# A nanobody against acyl carrier protein, one change at a time

The starting design was a 126-residue nanobody modelled with all three binding loops against acyl carrier protein.

Target sequence: MARTEAEIIAGLAEIVEEVTGIEPSEVTPEKSFVDDLDIDSLSMVEIAVQTEDRYGVEIPDEDLAKLRTVQDAVDYIQKIDQS

Starting design: EVQLVESGGGLVQPGGSLRLSCAASGFPSDDIFLIHWVRRAPGKGEELVARILPISGSTYYADSVKGRFTISADISKNTAYLQMNSLRVEDTAVYYCARRDFYDDGGYLYNSPKHWGQGTLVTVSS

Predicted structure:
Amino acid sequence: MARTEAEIIAGLAEIVEEVTGIEPSEVTPEKSFVDDLDIDSLSMVEIAVQTEDRYGVEIPDEDLAKLRTVQDAVDYIQKIDQS
Amino acid sequence: EVQLVESGGGLVQPGGSLRLSCAASGFPSDDIFLIHWVRRAPGKGEELVARILPISGSTYYADSVKGRFTISADISKNTAYLQMNSLRVEDTAVYYCARRDFYDDGGYLYNSPKHWGQGTLVTVSS
Repeated sequence: MARTEAEIIAGLAEIVEEVTGIEPSEVTPEKSFVDDLDIDSLSMVEIAVQTEDRYGVEIPDEDLAKLRTVQDAVDYIQKIDQS
Repeated sequence: EVQLVESGGGLVQPGGSLRLSCAASGFPSDDIFLIHWVRRAPGKGEELVARILPISGSTYYADSVKGRFTISADISKNTAYLQMNSLRVEDTAVYYCARRDFYDDGGYLYNSPKHWGQGTLVTVSS
């Protein structure tokens, strides 16, 4: 069953809020986790791990560095939902 | 050379308890890392049991073990633990610890492939 883009964004925003305290309304598709949301390395690890747990995925090392924006993460999760 | 060594497995009756240990050596001292406990029962695939991110203390548990198992870590000893209480026959499996390290290179987050231990057998039987 495929999740919608909006459902995935909402789920990511929940994780980001839990880890960092950032309001979900700031977690929009064009935002960079590091550059726009100012999320540090430890928080980025926590977000990645919680995302993997929530969506039942394990992000390969060659893909993790490419997931810079919220949209990148959404696209990755949707790719796995379609497979 | 990096190494993970599991210990603490054995034979136990239903309702009993065991504590598994996962001792790490040879890993970079400044890495952020994630410890998993994974089990493999005969005729079944791998099941993630629990994971911990020791630096933050954040944990995750499979629904099948929530409330019965506790994962913990002692960073100073490079050791993670799995406390298994209220054991059931269906918990019988080989339990593996695995470690995945994360590092920041130029503002990009990377992770290593998992390193696996040899496994420790847990048998829950009358």

Numbering runs sequentially along each chain, not by an antibody scheme. The binder's CDR1 and CDR2 loops lay along the target helix bearing Leu42, Val45, Glu46, Val49 and Asp53. CDR3 reached from that helix across the target's acidic loop, around Glu58 and Asp61, to Leu64 and Ala65. All structures and binding outcomes here were computed, and none was measured in the laboratory.

## The charged contacts and the acidic loop

Round 1 changed binder arginine 100 to serine, and against the starting design the computed outcome was strongly negative for binding. This CDR3 arginine had formed salt bridges with the target's Glu52 and Glu58. Short, uncharged serine cannot make them, which probably explains why the variant could not be placed reliably.

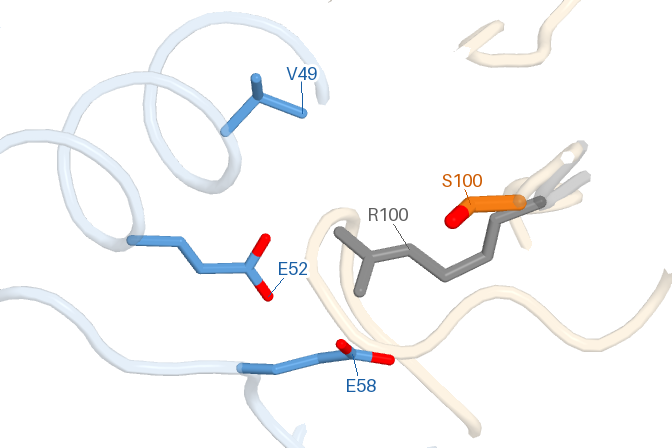
Binder arginine 100 (gray) to serine (orange), overlaid on the earlier pose, with target Val49, Glu52 and Glu58 in blue. Each close-up shows one of several predicted models, with close polar atoms joined by dashes; the description keeps to bonds found in a majority of the models.

The way I see it, round 2, binder arginine 51 to methionine, was a large loss for predicted binding. In CDR2, Arg51 had rested against target Val49 and paired with Asp53. Methionine offered length without charge, and no dependable pose emerged, suggesting that nonpolar contact alone was insufficient.

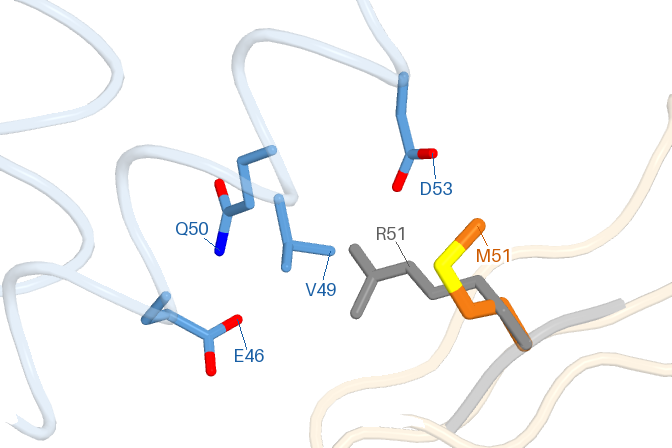
Arginine 51 to methionine, overlaid on the earlier pose, with target Val49 and Asp53.

After round 3, binder lysine 114 to arginine, predicted affinity stayed about level. Both residues made a salt bridge with target Glu58, so either positive group apparently served. Lysine was kept.

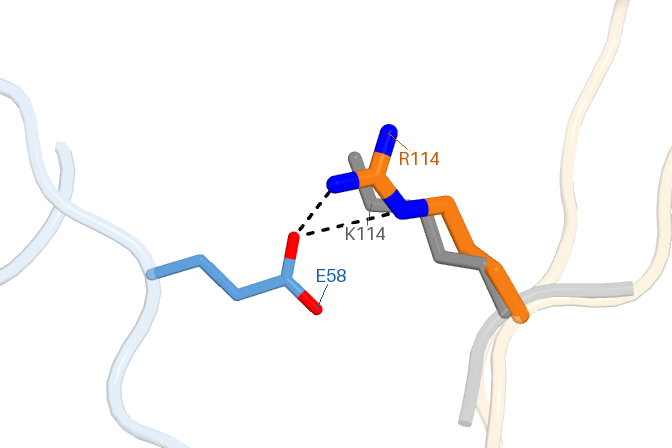
Lysine 114 to arginine, beside target Glu58.

For round 4, binder asparagine 111 to lysine, the predicted binding verdict was unfavorable. Lysine kept asparagine's contacts with target Asp61 and Leu64, added Pro60, hydrogen-bonded to the Ile59 backbone and paired with Glu52. Binder Arg100 meanwhile switched from target Glu52 to Asp61. The longer side chain may have fitted this loop poorly despite its extra contacts, and asparagine stayed.

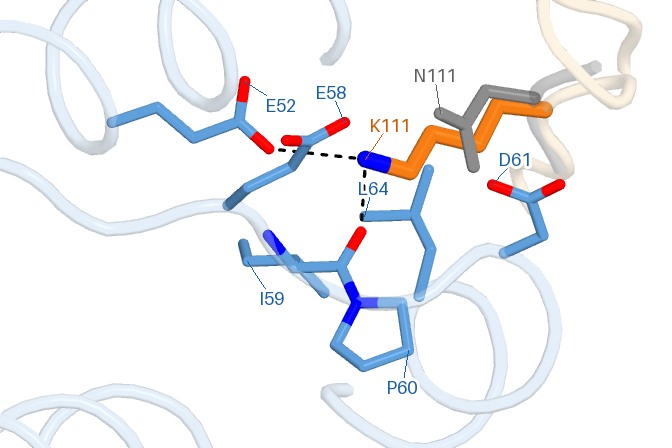
Asparagine 111 to lysine, with target Glu52, Ile59, Pro60, Asp61 and Leu64.

## Along the target helix

Round 5 changed binder serine 56 to arginine, and the computed outcome was flat for binding. A hydrogen bond to target Glu46 gave way to one with Ser43 and contact with Leu42, apparently an even trade. The starting design remained the best design so far.

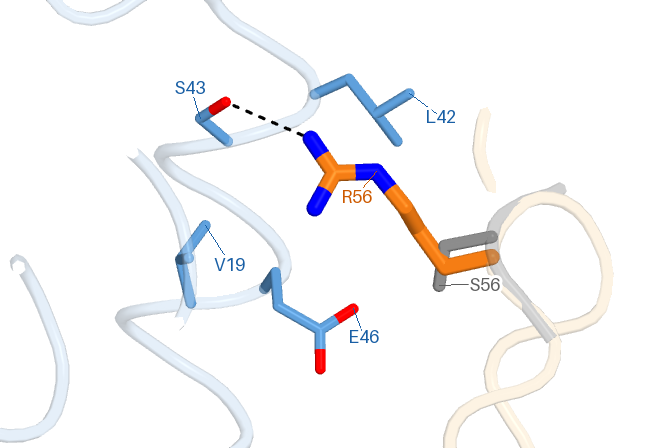
Serine 56 to arginine, with target Leu42, Ser43 and Glu46.

I read round 6, binder leucine 109 to valine, as a gain for predicted binding, and it was carried forward. Leucine had lain against target Met44, Val45 and Leu64. Valine touched Ser41 and Leu64 and kept the backbone hydrogen bond with Ala65. Next door, binder Tyr108 gained contact with target Val34 and a hydrogen bond to Asp35. The smaller, beta-branched side chain may have let CDR3 settle more comfortably.

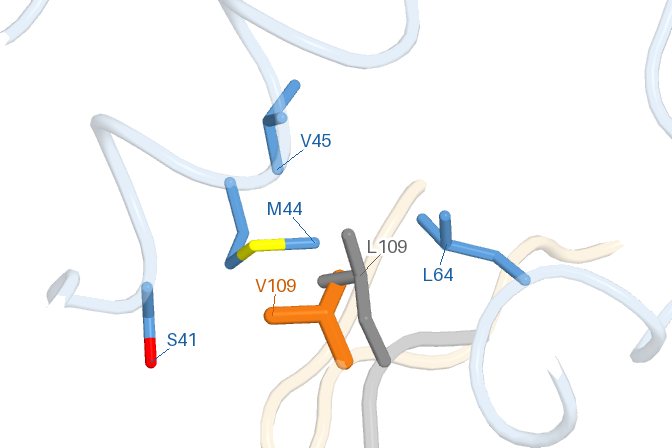
Leucine 109 to valine, with target Ser41, Met44, Val45 and Leu64.

## Around the rim

With round 7, binder aspartate 30 to asparagine, predicted affinity held near that of the Val109 design. Neither residue touched the target steadily from this CDR1 position. Elsewhere, binder Asn111 lost contact with target Leu64 at no evident cost. The change was not kept.

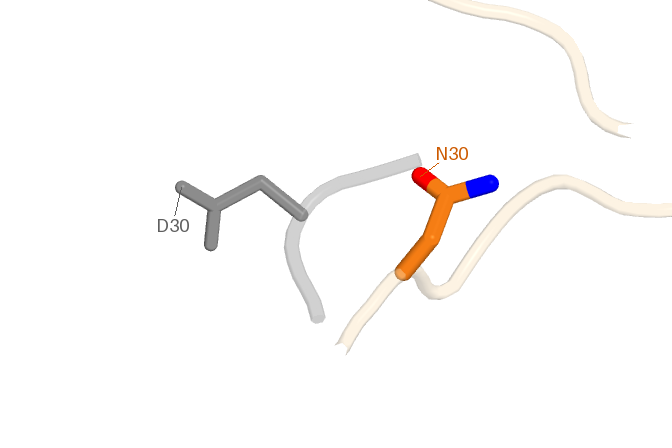
Aspartate 30 to asparagine, with no target residue near enough to draw.

Round 8 brought binder serine 56 to arginine again, now alongside Val109, and the predicted binding verdict was neutral. This time arginine replaced the hydrogen bond to target Glu46 with a salt bridge and touched Leu42, while binder Tyr103 gained a hydrogen bond to target Glu62. Charge pairs must compete with water, which may explain the lack of benefit. Serine stayed.

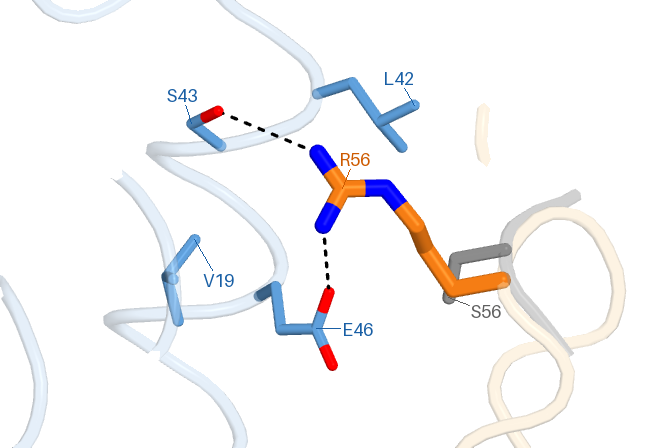
Serine 56 to arginine, with target Val19, Leu42, Ser43 and Glu46.

Round 9 changed binder serine 112 to lysine, and against the best design so far the computed outcome was positive for binding. Serine had only grazed target Asp61, and lysine merely brushed Asp61 and Glu62. Elsewhere, binder Arg51 gained packing against target Asp53, binder Arg100 regained a salt bridge with target Glu58, and binder Tyr103 hydrogen-bonded to target Glu62. Positive charge near an acidic loop plausibly helped even without close pairing. Lys112 was carried forward.

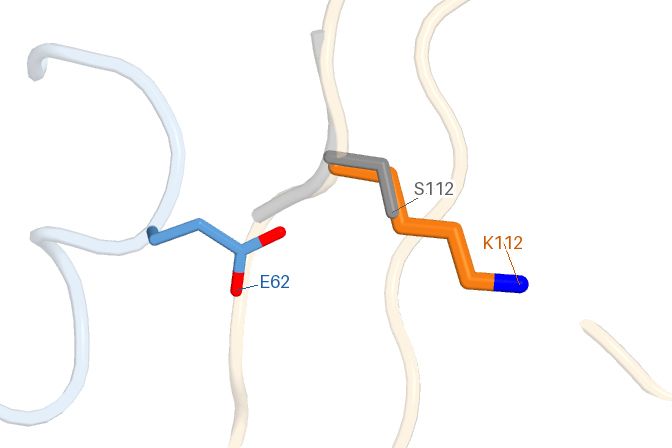
Serine 112 to lysine, near target Glu62.

To my eye, round 10, binder glycine 107 to tyrosine, was a non-event for predicted binding. Like glycine, the large ring only skimmed target Val34. Binder Tyr108 gained contact with target Ala65 and lost its hydrogen bond to Asp35. Glycine was retained.

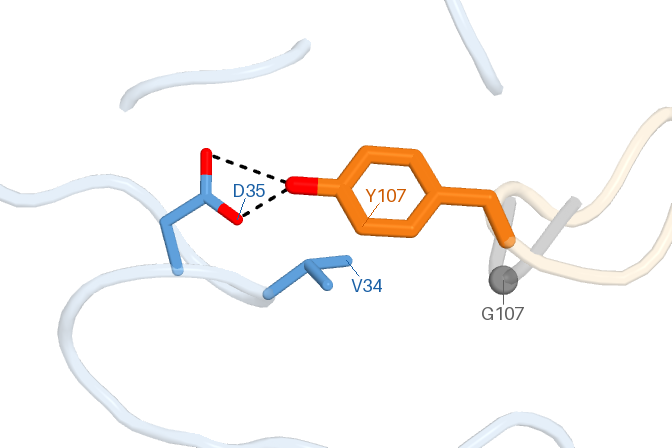
Glycine 107 to tyrosine, near target Val34 and Asp35.

## The middle of the interface

In round 11, binder arginine 51 to proline, predicted affinity fell far below that of the best design so far. Arginine had contacted target Val49 and Asp53, forming a salt bridge with the latter, whereas the variant had no trustworthy pose. Proline may have distorted the backbone, but methionine had also fared badly here, pointing to the lost charged group as a shared cause.

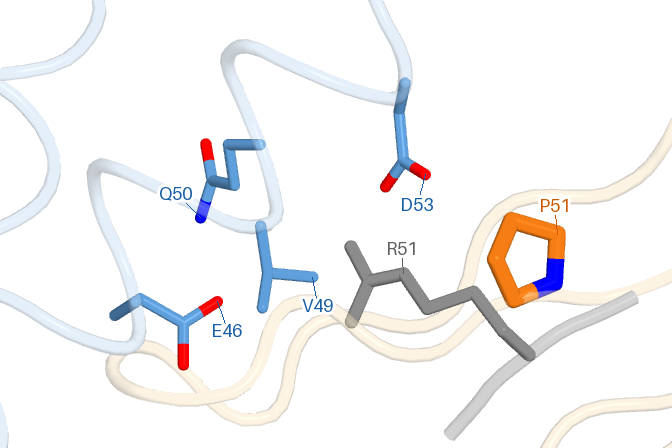
Arginine 51 to proline, overlaid on the earlier pose, with target Val49 and Asp53.

For round 12, binder phenylalanine 102 to tyrosine, the predicted binding verdict was favorable. Both rings sat against target Val45 and Leu64, so direct contacts did not explain the gain. Binder Val109 picked up target Met44, binder Arg100 traded target Glu52 for Asp61, and binder Arg51 lost its packing against target Asp53 while keeping the salt bridge. The added hydroxyl may have shifted its surroundings. Tyr102 joined Val109 and Lys112.

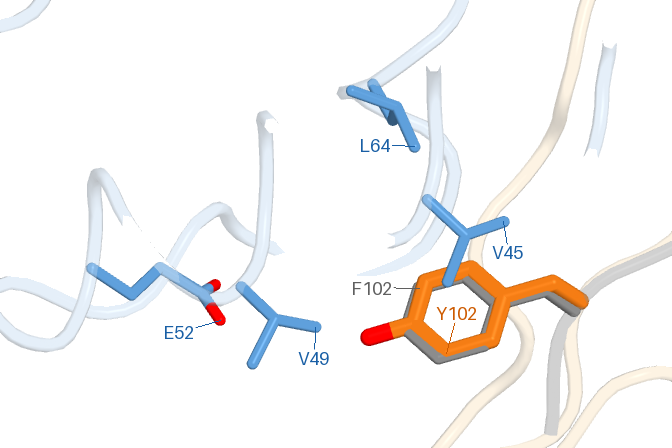
Phenylalanine 102 to tyrosine, with target Val45, Val49, Glu52 and Leu64.

Round 13 changed binder asparagine 111 to glycine, and the computed outcome was strongly negative for binding. By now, Asn111 was hydrogen-bonding to the target backbone at Ile59, Pro60, Glu62, Asp63 and Leu64, and nestling against Glu62 and Leu64. Glycine scarcely reached Asp61. Binder Arg51 also left target Val49 and paired with Glu52, while binder Arg100 and Tyr108 lost their bonds to target Glu58 and Asp35, respectively. The compact amide seemed to anchor CDR3, a role that could also explain lysine's poor showing.

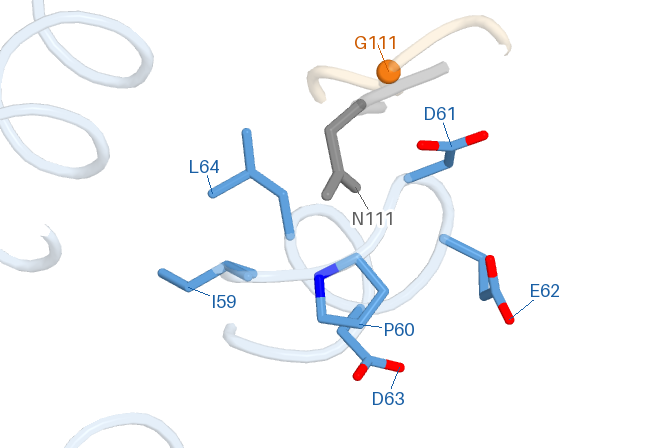
Asparagine 111 to glycine, with the target stretch from Ile59 to Leu64.

## The contacts at target Val34 and Val49

As I see it, round 14, binder tyrosine 108 to asparagine, made no real difference to predicted binding. Tyrosine had leaned on target Val34 and Arg68 and hydrogen-bonded to Asp35, while asparagine only brushed Ala65 and Arg68. Those contacts appeared dispensable, which cautions against crediting them for the gain in round 6. Tyrosine stayed.

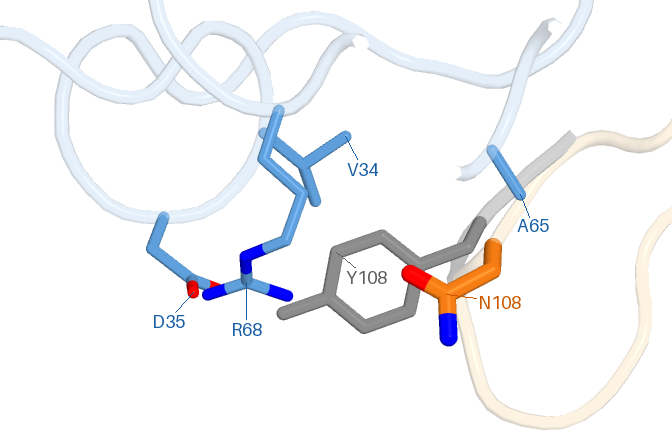
Tyrosine 108 to asparagine, with target Val34, Asp35, Ala65 and Arg68.

After round 15, binder leucine 34 to tyrosine, predicted affinity was greatly diminished. This CDR1 leucine had met target Val49 in a hydrophobic contact, and the variant could not be positioned with confidence. A bulkier ring with a polar tip probably did not fit against the helix.

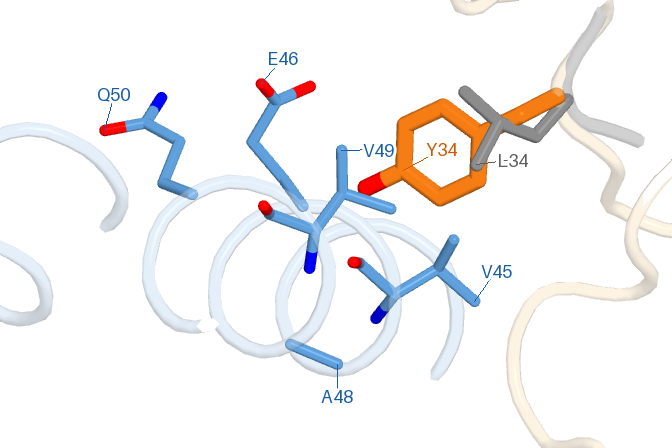
Leucine 34 to tyrosine, overlaid on the earlier pose, with target Val45, Ala48 and Val49.

On round 16, binder glycine 107 to proline, the predicted binding verdict was unfavorable. Both residues hardly touched target Val34, though binder Val109 lost contact with target Met44. Since tyrosine had been tolerated here, proline's restricted backbone was a likelier cause than its size. Glycine again stayed.

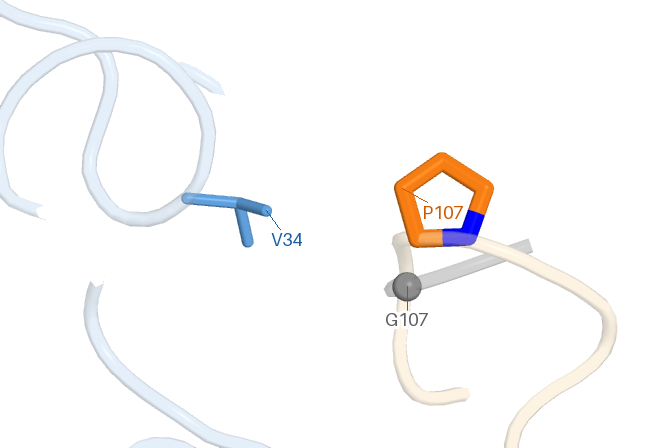
Glycine 107 to proline, near target Val34.

## Beside target Asp61

Round 17 changed binder proline 113 to glutamine, and the computed outcome was flat for binding. Proline had rested against target Asp61, which glutamine only grazed, so that contact seemed to contribute little. The change was not kept.

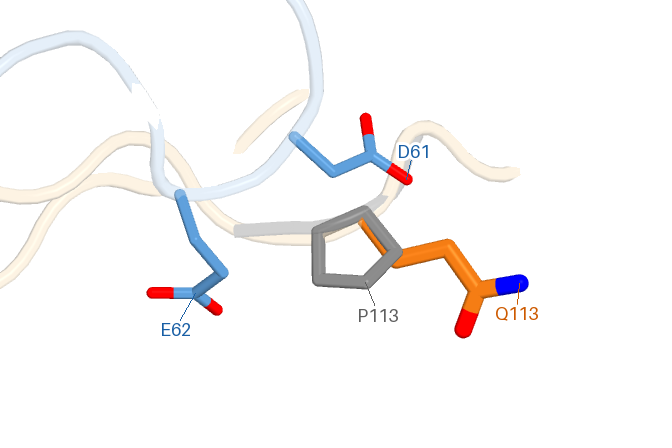
Proline 113 to glutamine, with target Asp61 and Glu62.

I count round 18, binder arginine 100 to lysine, as a loss for predicted binding. Arginine had bridged to target Glu58 and Asp61, whereas lysine paired with Glu52 and Glu58. The loss was milder than with serine in the starting design, suggesting that charge mattered and that arginine's broad, hydrogen-bonding guanidinium group added something more. Arginine stayed.

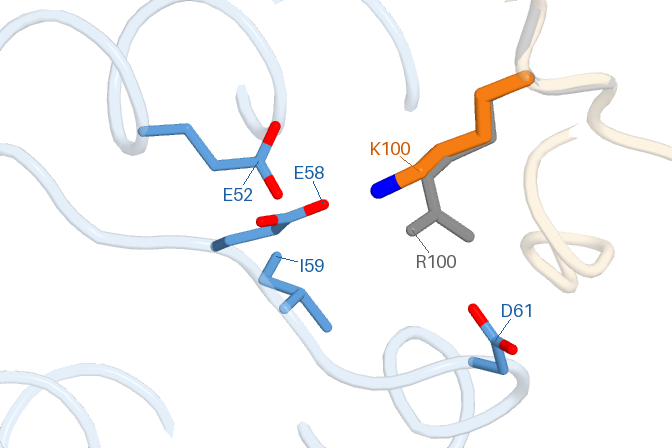
Arginine 100 to lysine, with target Glu52, Glu58 and Asp61.

## The whole interface

The best design overall combined leucine 109 to valine, serine 112 to lysine and phenylalanine 102 to tyrosine, all in the binder's CDR3. Its predicted binding was far better than the starting design's, and its interface was modelled with confidence.

Final design: EVQLVESGGGLVQPGGSLRLSCAASGFPSDDIFLIHWVRRAPGKGEELVARILPISGSTYYADSVKGRFTISADISKNTAYLQMNSLRVEDTAVYYCARRDYYDDGGYVYNKPKHWGQGTLVTVSS

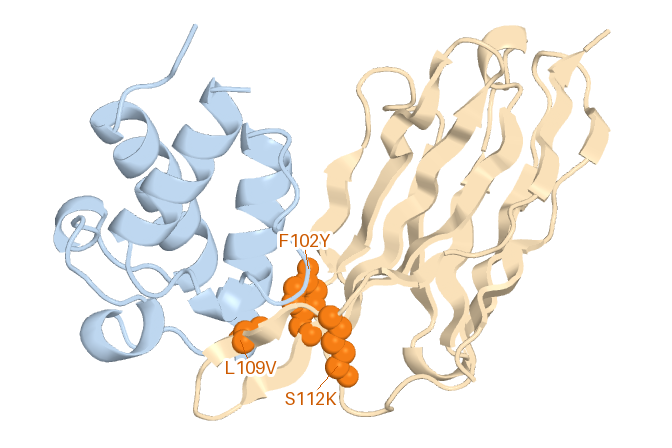
The final complex, with the target in pale blue, the binder in pale orange and the changed side chains as orange spheres.

The predictions favored a binder that met this target's acidic residues with positive charge and its hydrophobic patch with well-sized side chains. On the binder, that meant arginine at 51 facing target Asp53, arginine at 100 facing target Glu58 and its acidic neighbors, and asparagine at 111 bonding to the target's loop backbone. Lysine was preferred to serine at binder position 112, and either lysine or arginine served at 114. Against target Met44, Val45, Val49 and Leu64, the favored binder residues were leucine at 34, tyrosine at 102 and the compact valine at 109.

The predictions argued against replacing binder Arg51, Arg100 or Asn111, enlarging Leu34 to tyrosine, or stiffening position 107 with proline. The changes tried at binder positions 30, 56, 108 and 113 made little difference, even when contacts appeared or vanished.